# A minibinder against a YdhG-like domain-containing protein

Target, a YdhG-like domain-containing protein: MSSTFLTVDEYIDSLSGKAKANATIVRKIIKESAPDAEEGIFYNMPGYKLNGPLVYFASYEKHIGFYPTPSGIETFKRELAIYKSAKGSVQFPLSKPMPLKLISKIVKFRVKDNLRLRVSPS

Starting minibinder: VIKYSEMSREQLVEYVRRLALQAERDGMTLREIEDFVGELRPGAGDAAEERYRAALAEVMRELRQ

Modelled complex:
Amino acid sequence: MSSTFLTVDEYIDSLSGKAKANATIVRKIIKESAPDAEEGIFYNMPGYKLNGPLVYFASYEKHIGFYPTPSGIETFKRELAIYKSAKGSVQFPLSKPMPLKLISKIVKFRVKDNLRLRVSPS
Amino acid sequence: VIKYSEMSREQLVEYVRRLALQAERDGMTLREIEDFVGELRPGAGDAAEERYRAALAEVMRELRQ
Repeated sequence: MSSTFLTVDEYIDSLSGKAKANATIVRKIIKESAPDAEEGIFYNMPGYKLNGPLVYFASYEKHIGFYPTPSGIETFKRELAIYKSAKGSVQFPLSKPMPLKLISKIVKFRVKDNLRLRVSPS
Repeated sequence: VIKYSEMSREQLVEYVRRLALQAERDGMTLREIEDFVGELRPGAGDAAEERYRAALAEVMRELRQ
């Protein structure tokens, strides 16, 4: 039985094969797209915070689950239409290449959206 | 990879409860908790999904009390 992970490094080290390769690449693109975000383990999965929740991802048996919040899903609904998705999540099959450009677009949107609230005078 | 099939029913309920309580601490409403935590399920396995949904339903009943 797998124990709780303390770091994203530990999480990725627990994976193998396509799951490890894809999780590694997804982690890299998120960190490049949100360099100021705090990386950690939240909800037993890799997650990123920047002025609140930003994005999360998890490696499942046949897909990467990507959780950019409902606003991230809704804003990119058209580009996400080829994937199985729900209100706040989308599934990227391990059998296909990770859509790195789309992930980067979504993460950058989430950064701007979170920081808008921080910078806007009220 | 999370292996829900290796958890007892009680372990799975406790696992889901911890996720839901964290979501509550993050300020989610009960509807948001049910939606978000319900989407953290395994991607495939029919039996694993059913067990996860049952555990979430039990946790949501506890939270609504």

The site spanned strands and loops of the target. Leu19, Gln22 and Ala23 on the binder's first helix packed against target Tyr43, and binder Asp26 hydrogen-bonded to it. On the second helix, Phe36 met target Tyr43 and Tyr56, while Leu40 met target Met45 and Tyr67. Binder Asp35 formed a salt bridge with target Lys87, and binder Glu39 hydrogen-bonded to the target loop running from Lys87 to Ser89.

All structures and binding effects described here were computed, and would need confirming by experiment. Each design carried one or more swaps in the binder and was compared with the working design, the best found up to that point.

## A23L, D35K and F36L

The variant with A23L, D35K and F36L showed greatly reduced predicted binding. No reliable pose emerged, so any explanation rests on the old contacts. Lysine put a positive charge where aspartate had paired with target Lys87, while the leucines enlarged one neighbor of target Tyr43 and removed the ring of another. The swaps were not adopted.

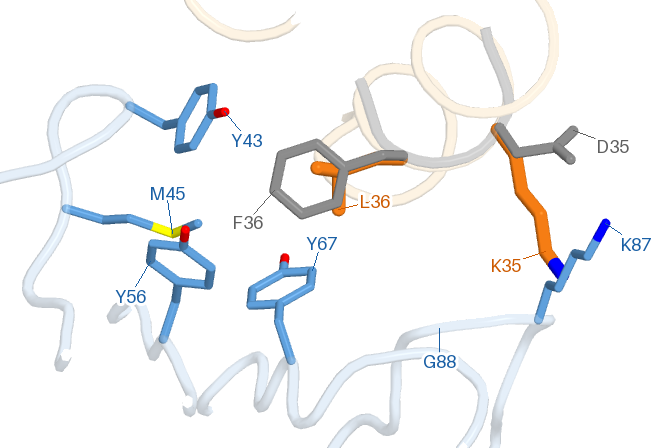
F36L and D35K laid onto the earlier pose near target Tyr43, Tyr56 and Lys87, with old side chains gray, new ones orange and target residues blue. In every panel, a dashed line is a polar contact in that particular model; a bond that most other predictions lack is treated as absent in the text.

## S5G, Q22E and G43Q

When S5G, Q22E and G43Q were introduced, predicted binding improved, and this became the working design. Where Gln22 had only packed on target Tyr43, Glu22 also touched target Phe42 and hydrogen-bonded to Tyr43, including its backbone. Binder Gln43 gained packing on target His63 and Gln91 and a hydrogen bond to the latter. Position 5 made no lasting contact, and binder Glu39 lost its backbone bond to target Tyr67. This design alone could not apportion the credit.

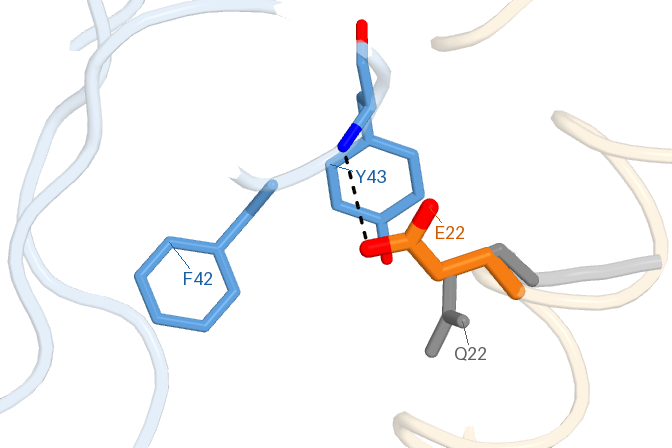
Q22E beside target Phe42 and Tyr43.

## E39L

According to the model, E39L likely diminished binding. Leucine packed on target Tyr67, Gly88 and Ser89, but lost glutamate's hydrogen bonds to the Lys87–Ser89 backbone and the Ser89 side chain. A carboxylate can accept bonds from a loop's amides and hydroxyl, and hydrocarbon packing apparently made a poor substitute. Glu39 stayed.

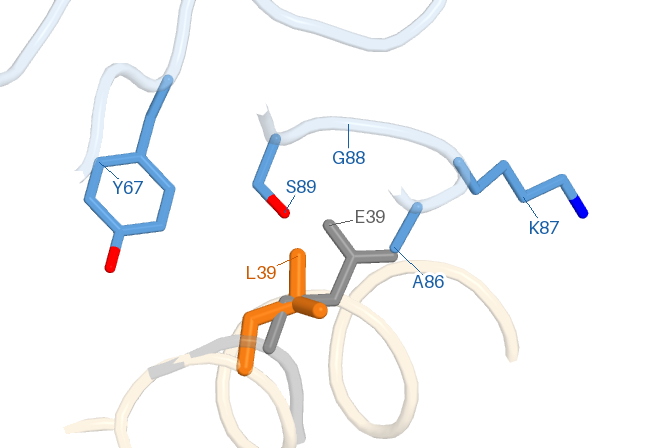
E39L with target Tyr67 and the Ala86–Ser89 loop.

## F36P, L40I and Q43H

For the variant combining F36P, L40I and Q43H, computed binding was far weaker, and no dependable pose was found. Proline removed the ring that had met target Tyr43, Tyr56 and Tyr67, and may have distorted the second helix. The other swaps reshaped side chains facing target Met45 and Gln91, so blame could not be divided.

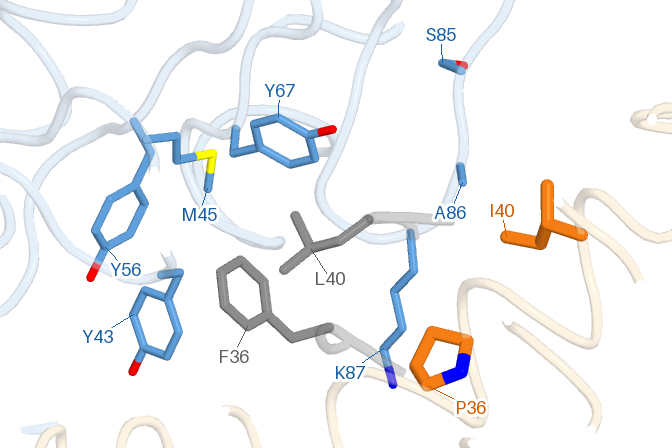
L40I and F36P laid onto the earlier pose near target Tyr43, Met45, Tyr56 and Tyr67.

## E39Q, R41K and Q43N

Together, E39Q, R41K and Q43N were predicted to be unfavorable. Gln39 kept the hydrogen bonds to target Gly88 and Ser89 and regained the backbone bond to Tyr67, but lost the one to Lys87. Binder Asn43 bonded to target His63 and Gln91, while Lys41, like arginine, only grazed target Tyr60. A neutral amide may have held the loop less well than a carboxylate, though that swap was not isolated.

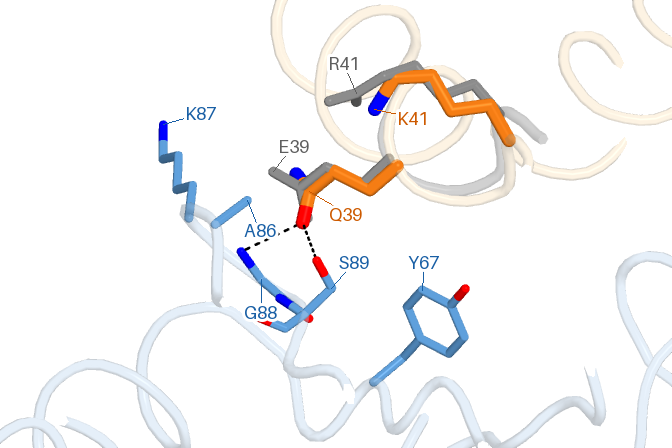
E39Q and R41K, with target Tyr67 and Ala86–Ser89.

## E24R

The E24R variant showed improved predicted binding and became the working design. Neither glutamate nor arginine made a lasting target contact here. Elsewhere, binder Phe36 gained packing on target Met45, and binder Glu39 recovered its backbone bond to target Tyr67. The charge reversal may have acted indirectly, but the contacts did not reveal how.

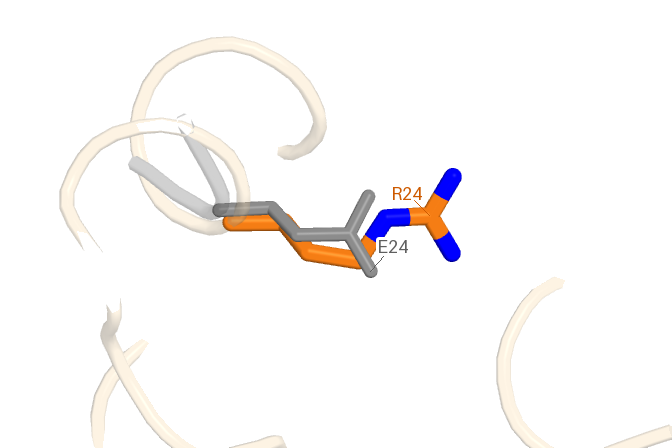
E24R, with no target residue close enough to be drawn.

## M28K, D35E and A47V

Introducing M28K, D35E and A47V weakened predicted binding sharply. Lys28 gained a hydrogen bond to target Tyr43, which methionine had only brushed; Glu35 kept the salt bridge to target Lys87; and Val47 stayed clear. However, binder Tyr15 lost its bond to target Asn44, Glu22 its backbone bond to target Tyr43, and Phe36 its contact with target Met45. The new bond apparently did not compensate.

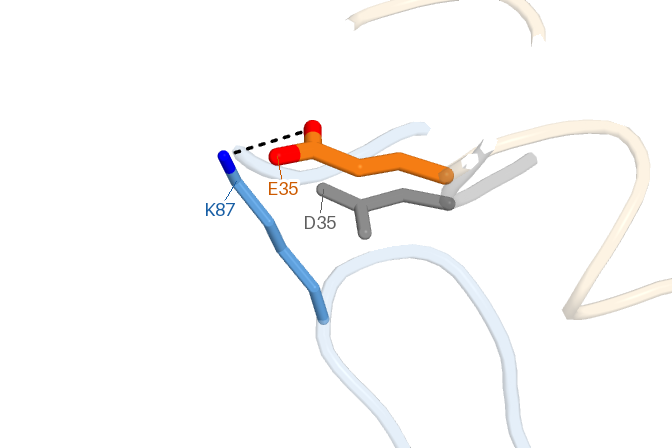
D35E beside target Lys87.

## D35E

The model suggested that D35E alone had little effect on binding. The longer acid preserved the salt bridge with target Lys87, although its packing there lapsed, as did that of binder Phe36 on target Met45. Charge seemed to matter more than length, making this swap an unlikely sole cause of the preceding loss. The working design kept Asp35.

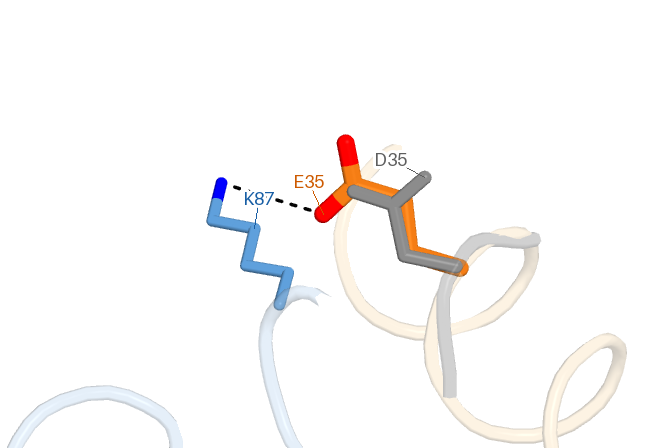
D35E and target Lys87.

## I2Q, Y15E and F36L

With I2Q, Y15E and F36L, computed binding fell far below that of the working design. Leu36 reached only target Tyr43, giving up Met45, Tyr56 and Tyr67. Glu15 still hydrogen-bonded to target Asn44 but lost tyrosine's packing on it and on Met1, while position 2 remained marginal. Binder Glu22 and Glu39 also lost backbone bonds. Removing both aromatic rings plausibly left the surfaces poorly matched.

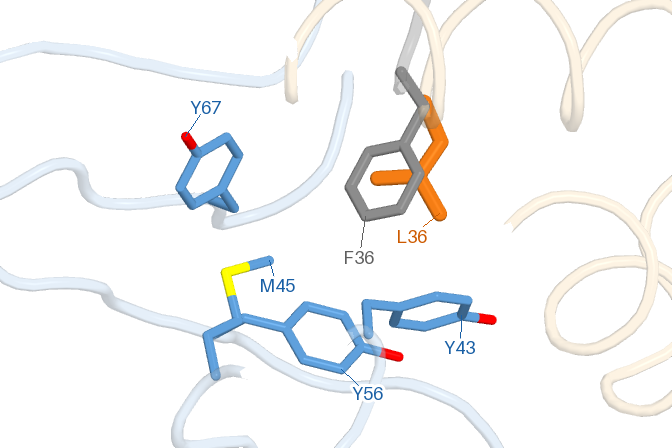
F36L among target Tyr43, Met45, Tyr56 and Tyr67.

## M28K, D35E and G45A

The combination of M28K, D35E and G45A was predicted to be strongly unfavorable. Lys28 again bonded to target Tyr43, Glu35 paired with target Lys87, and Ala45 made no lasting contact. Binder Pro42 gained packing on target Tyr60, but Glu22 lost its backbone bond and Phe36 lost target Met45 and Tyr67. Either the lysine or the loss of a flexible loop glycine could have shifted the fit.

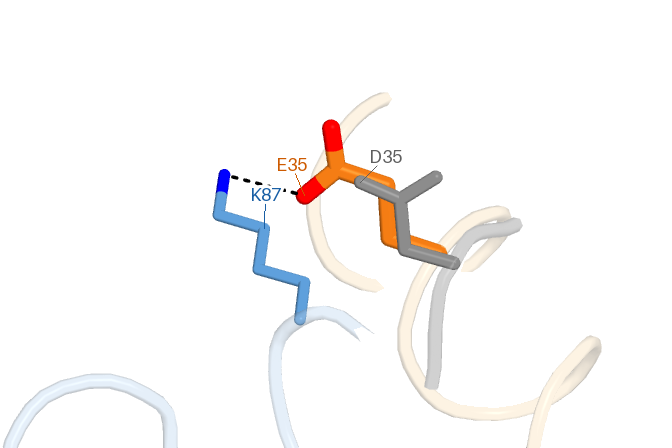
D35E next to target Lys87.

## M7F, M28K and D35E

The variant carrying M7F, M28K and D35E showed reduced predicted binding. Phe7 packed on target Ser2 instead of Met1, Lys28 merely grazed target Tyr43, and Glu35 kept its salt bridge. Binder Phe36 again lost target Met45 and Tyr67. Since D35E alone was about neutral, suspicion fell on the recurring M28K, although it was never tested singly.

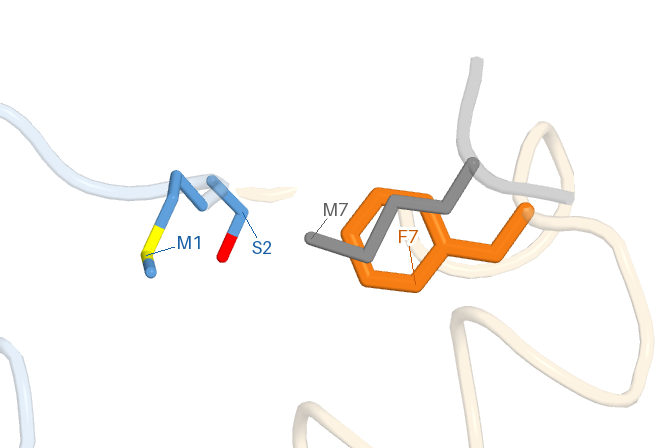
M7F beside target Met1 and Ser2.

## A23I

Once A23I was introduced, predicted binding weakened greatly. Isoleucine packed on target Tyr43 as alanine had, and binder Asp26 gained packing there, but binder Glu22 lost its backbone bond to that residue. The branched side chain probably took up too much room for the first helix to sit closely against the tyrosine. Ala23 was retained.

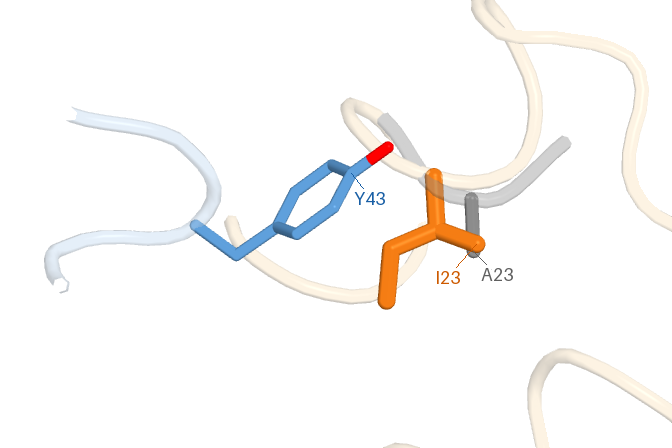
A23I against target Tyr43.

## M28P, E39W and L40I

By the model's estimate, M28P, E39W and L40I likely diminished binding severely, and no trustworthy pose resulted. Tryptophan replaced the carboxylate that had held the target's Lys87–Ser89 loop with a bulky ring. Isoleucine altered the side chain facing target Met45 and Tyr67, and proline constrained a binder loop. Any of these could have contributed.

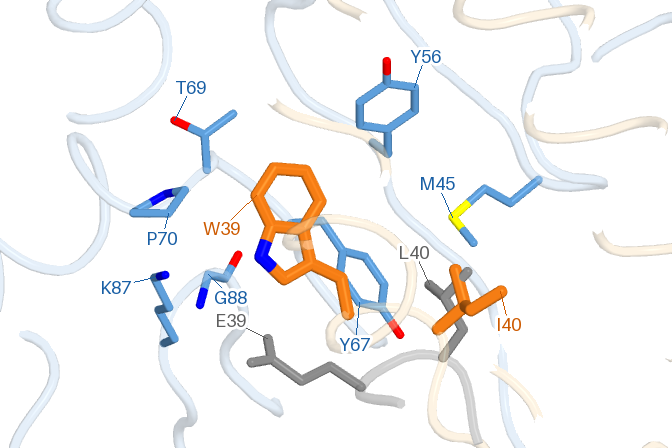
E39W and L40I with target Met45, Tyr67, Lys87 and Gly88.

## R18V

For R18V, computed binding was weaker than that of the working design. Arginine had only brushed target Met1, and valine made no lasting contact, so the interface offered little explanation. Valine's poorer helix propensity, or the lost charge, may have mattered.

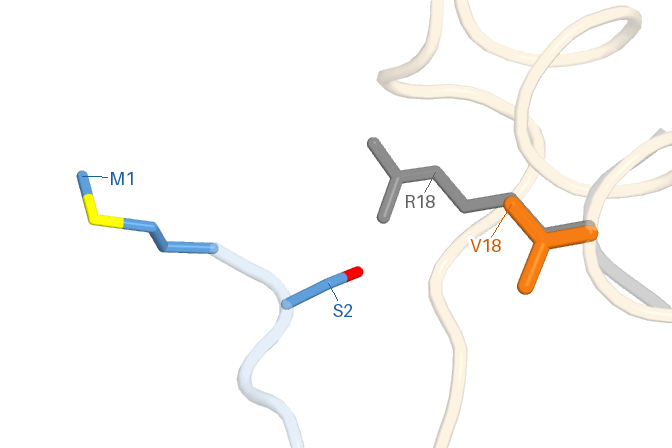
R18V near target Met1 and Ser2.

## E22M

E22M was predicted to be highly unfavorable. Methionine kept the packing on target Tyr43 and the bond made by the binder's own backbone, but lost glutamate's hydrogen bond to the backbone of Tyr43. New packing between binder Asp26 and target Pro53 did not make up for it. The position appeared to need a strong hydrogen-bond acceptor.

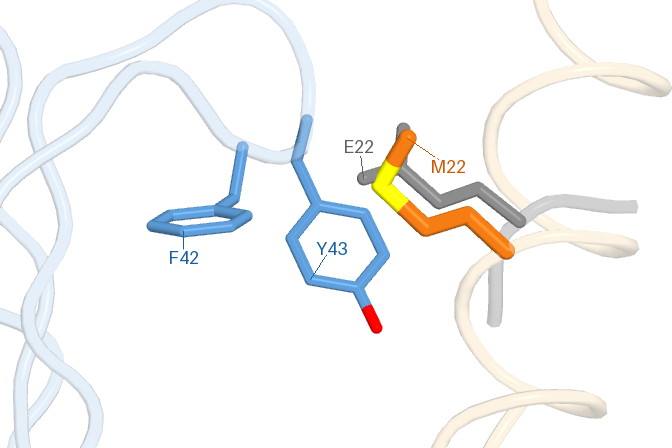
E22M beside target Phe42 and Tyr43.

## R18W, D26F and P42I

The variant with R18W, D26F and P42I showed much lower predicted binding and could not be placed reliably on the target. Phenylalanine removed the acid that had hydrogen-bonded to target Tyr43, whereas the other swaps fell at positions with little or no contact. The lost bond was a plausible cause, but an unproven one.

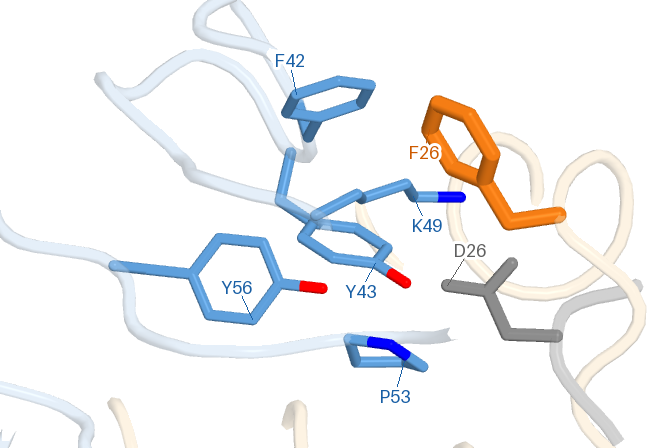
D26F with target Phe42, Tyr43, Lys49, Pro53 and Tyr56.

## F36I

With F36I introduced, predicted binding dropped steeply. Phenylalanine had packed on target Tyr43, Met45, Tyr56 and Tyr67; isoleucine kept steady contact with none of them, and binder Glu22 lost its backbone bond. Hydrophobicity alone seemed insufficient. As the leucine variants had suggested, this patch probably needed the reach and flat face of a ring.

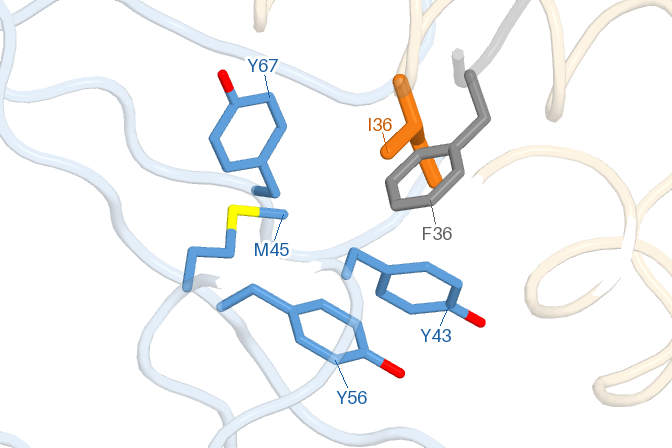
F36I among target Tyr43, Met45, Tyr56 and Tyr67.

## E39L, R41Y and Q43H

The model indicated that E39L, R41Y and Q43H likely reduced binding by a wide margin. Leu39 touched only target Gly88 and made no hydrogen bonds, Tyr41 had no lasting contact, and binder His43 lost target Gln91 and only grazed His63. Contacts of binder Glu22 and Phe36 eroded too. E39L had already been unfavorable alone, and its companions may have deepened the loss.

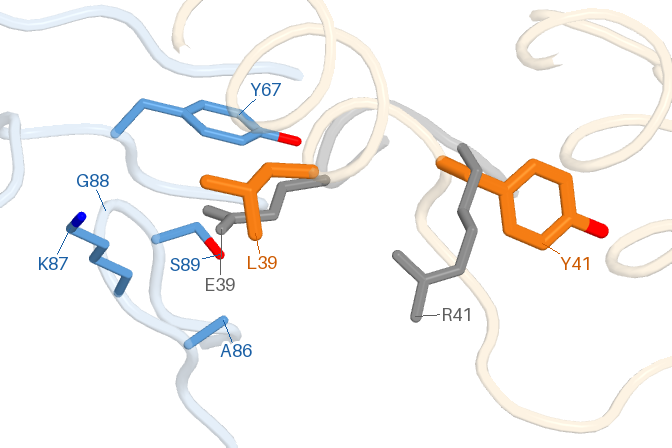
E39L and R41Y, with target Tyr67 and Ala86–Ser89.

## E22Q

For E22Q, computed binding was far weaker than that of the working design. Glutamine still packed on target Tyr43 but no longer hydrogen-bonded to it, and binder Phe36 lost target Met45 and Tyr67. Because the two side chains are nearly the same size, this reversal pointed to the carboxylate itself, and suggested that Q22E had contributed to the earlier gain.

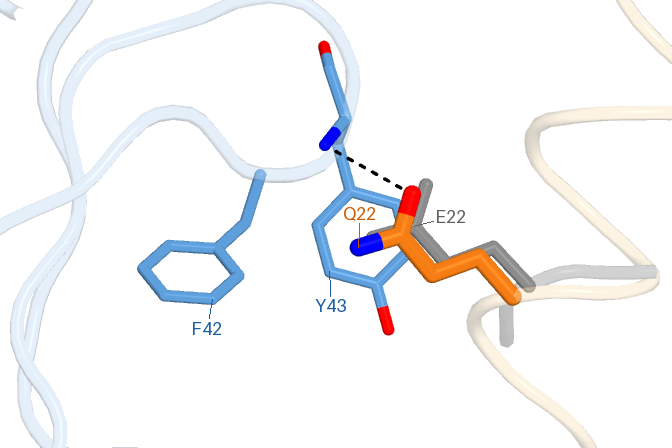
E22Q beside target Phe42 and Tyr43.

## The final design

The best design overall carried S5G, Q22E, E24R and G43Q, and its predicted binding was far better than that of the starting minibinder.

Final sequence: VIKYGEMSREQLVEYVRRLALEARRDGMTLREIEDFVGELRPQAGDAAEERYRAALAEVMRELRQ

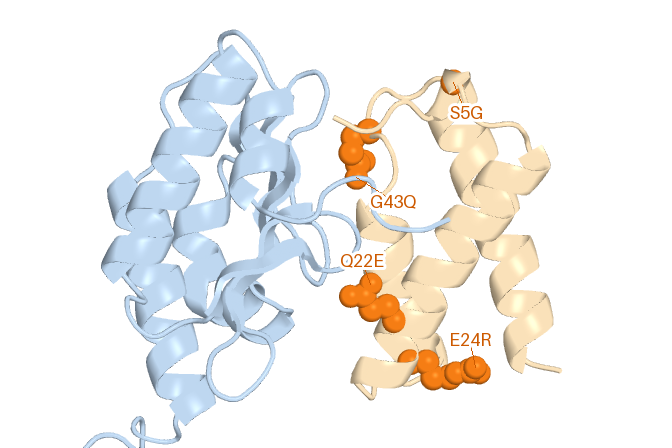
The final complex, with the target pale blue, the binder pale orange and side chains that differ from the start as orange spheres.

## What the target wants from a binder

The predictions favored a close fit around target Tyr43: on the binder, a glutamate at 22 to bond to its backbone, a small alanine at 23, and an aromatic ring at 36 that also reached target Met45, Tyr56 and Tyr67. They likewise favored glutamate at binder position 39 to hold the Lys87–Ser89 loop, and accepted either acid at 35, opposite target Lys87.

Binder Met7, Tyr15, Leu19, Asp26, Leu40 and Gln43 completed the modelled interface, though none was tested alone. Arg18 and Arg24 were preferred for reasons the contacts did not explain.

The predictions argued against neutral replacements for Glu22 and Glu39, added bulk at 23, aliphatic side chains at 36 and, less certainly, lysine at 28. New contacts were of little predicted value when they came at the expense of those around target Tyr43 and the Lys87–Ser89 loop.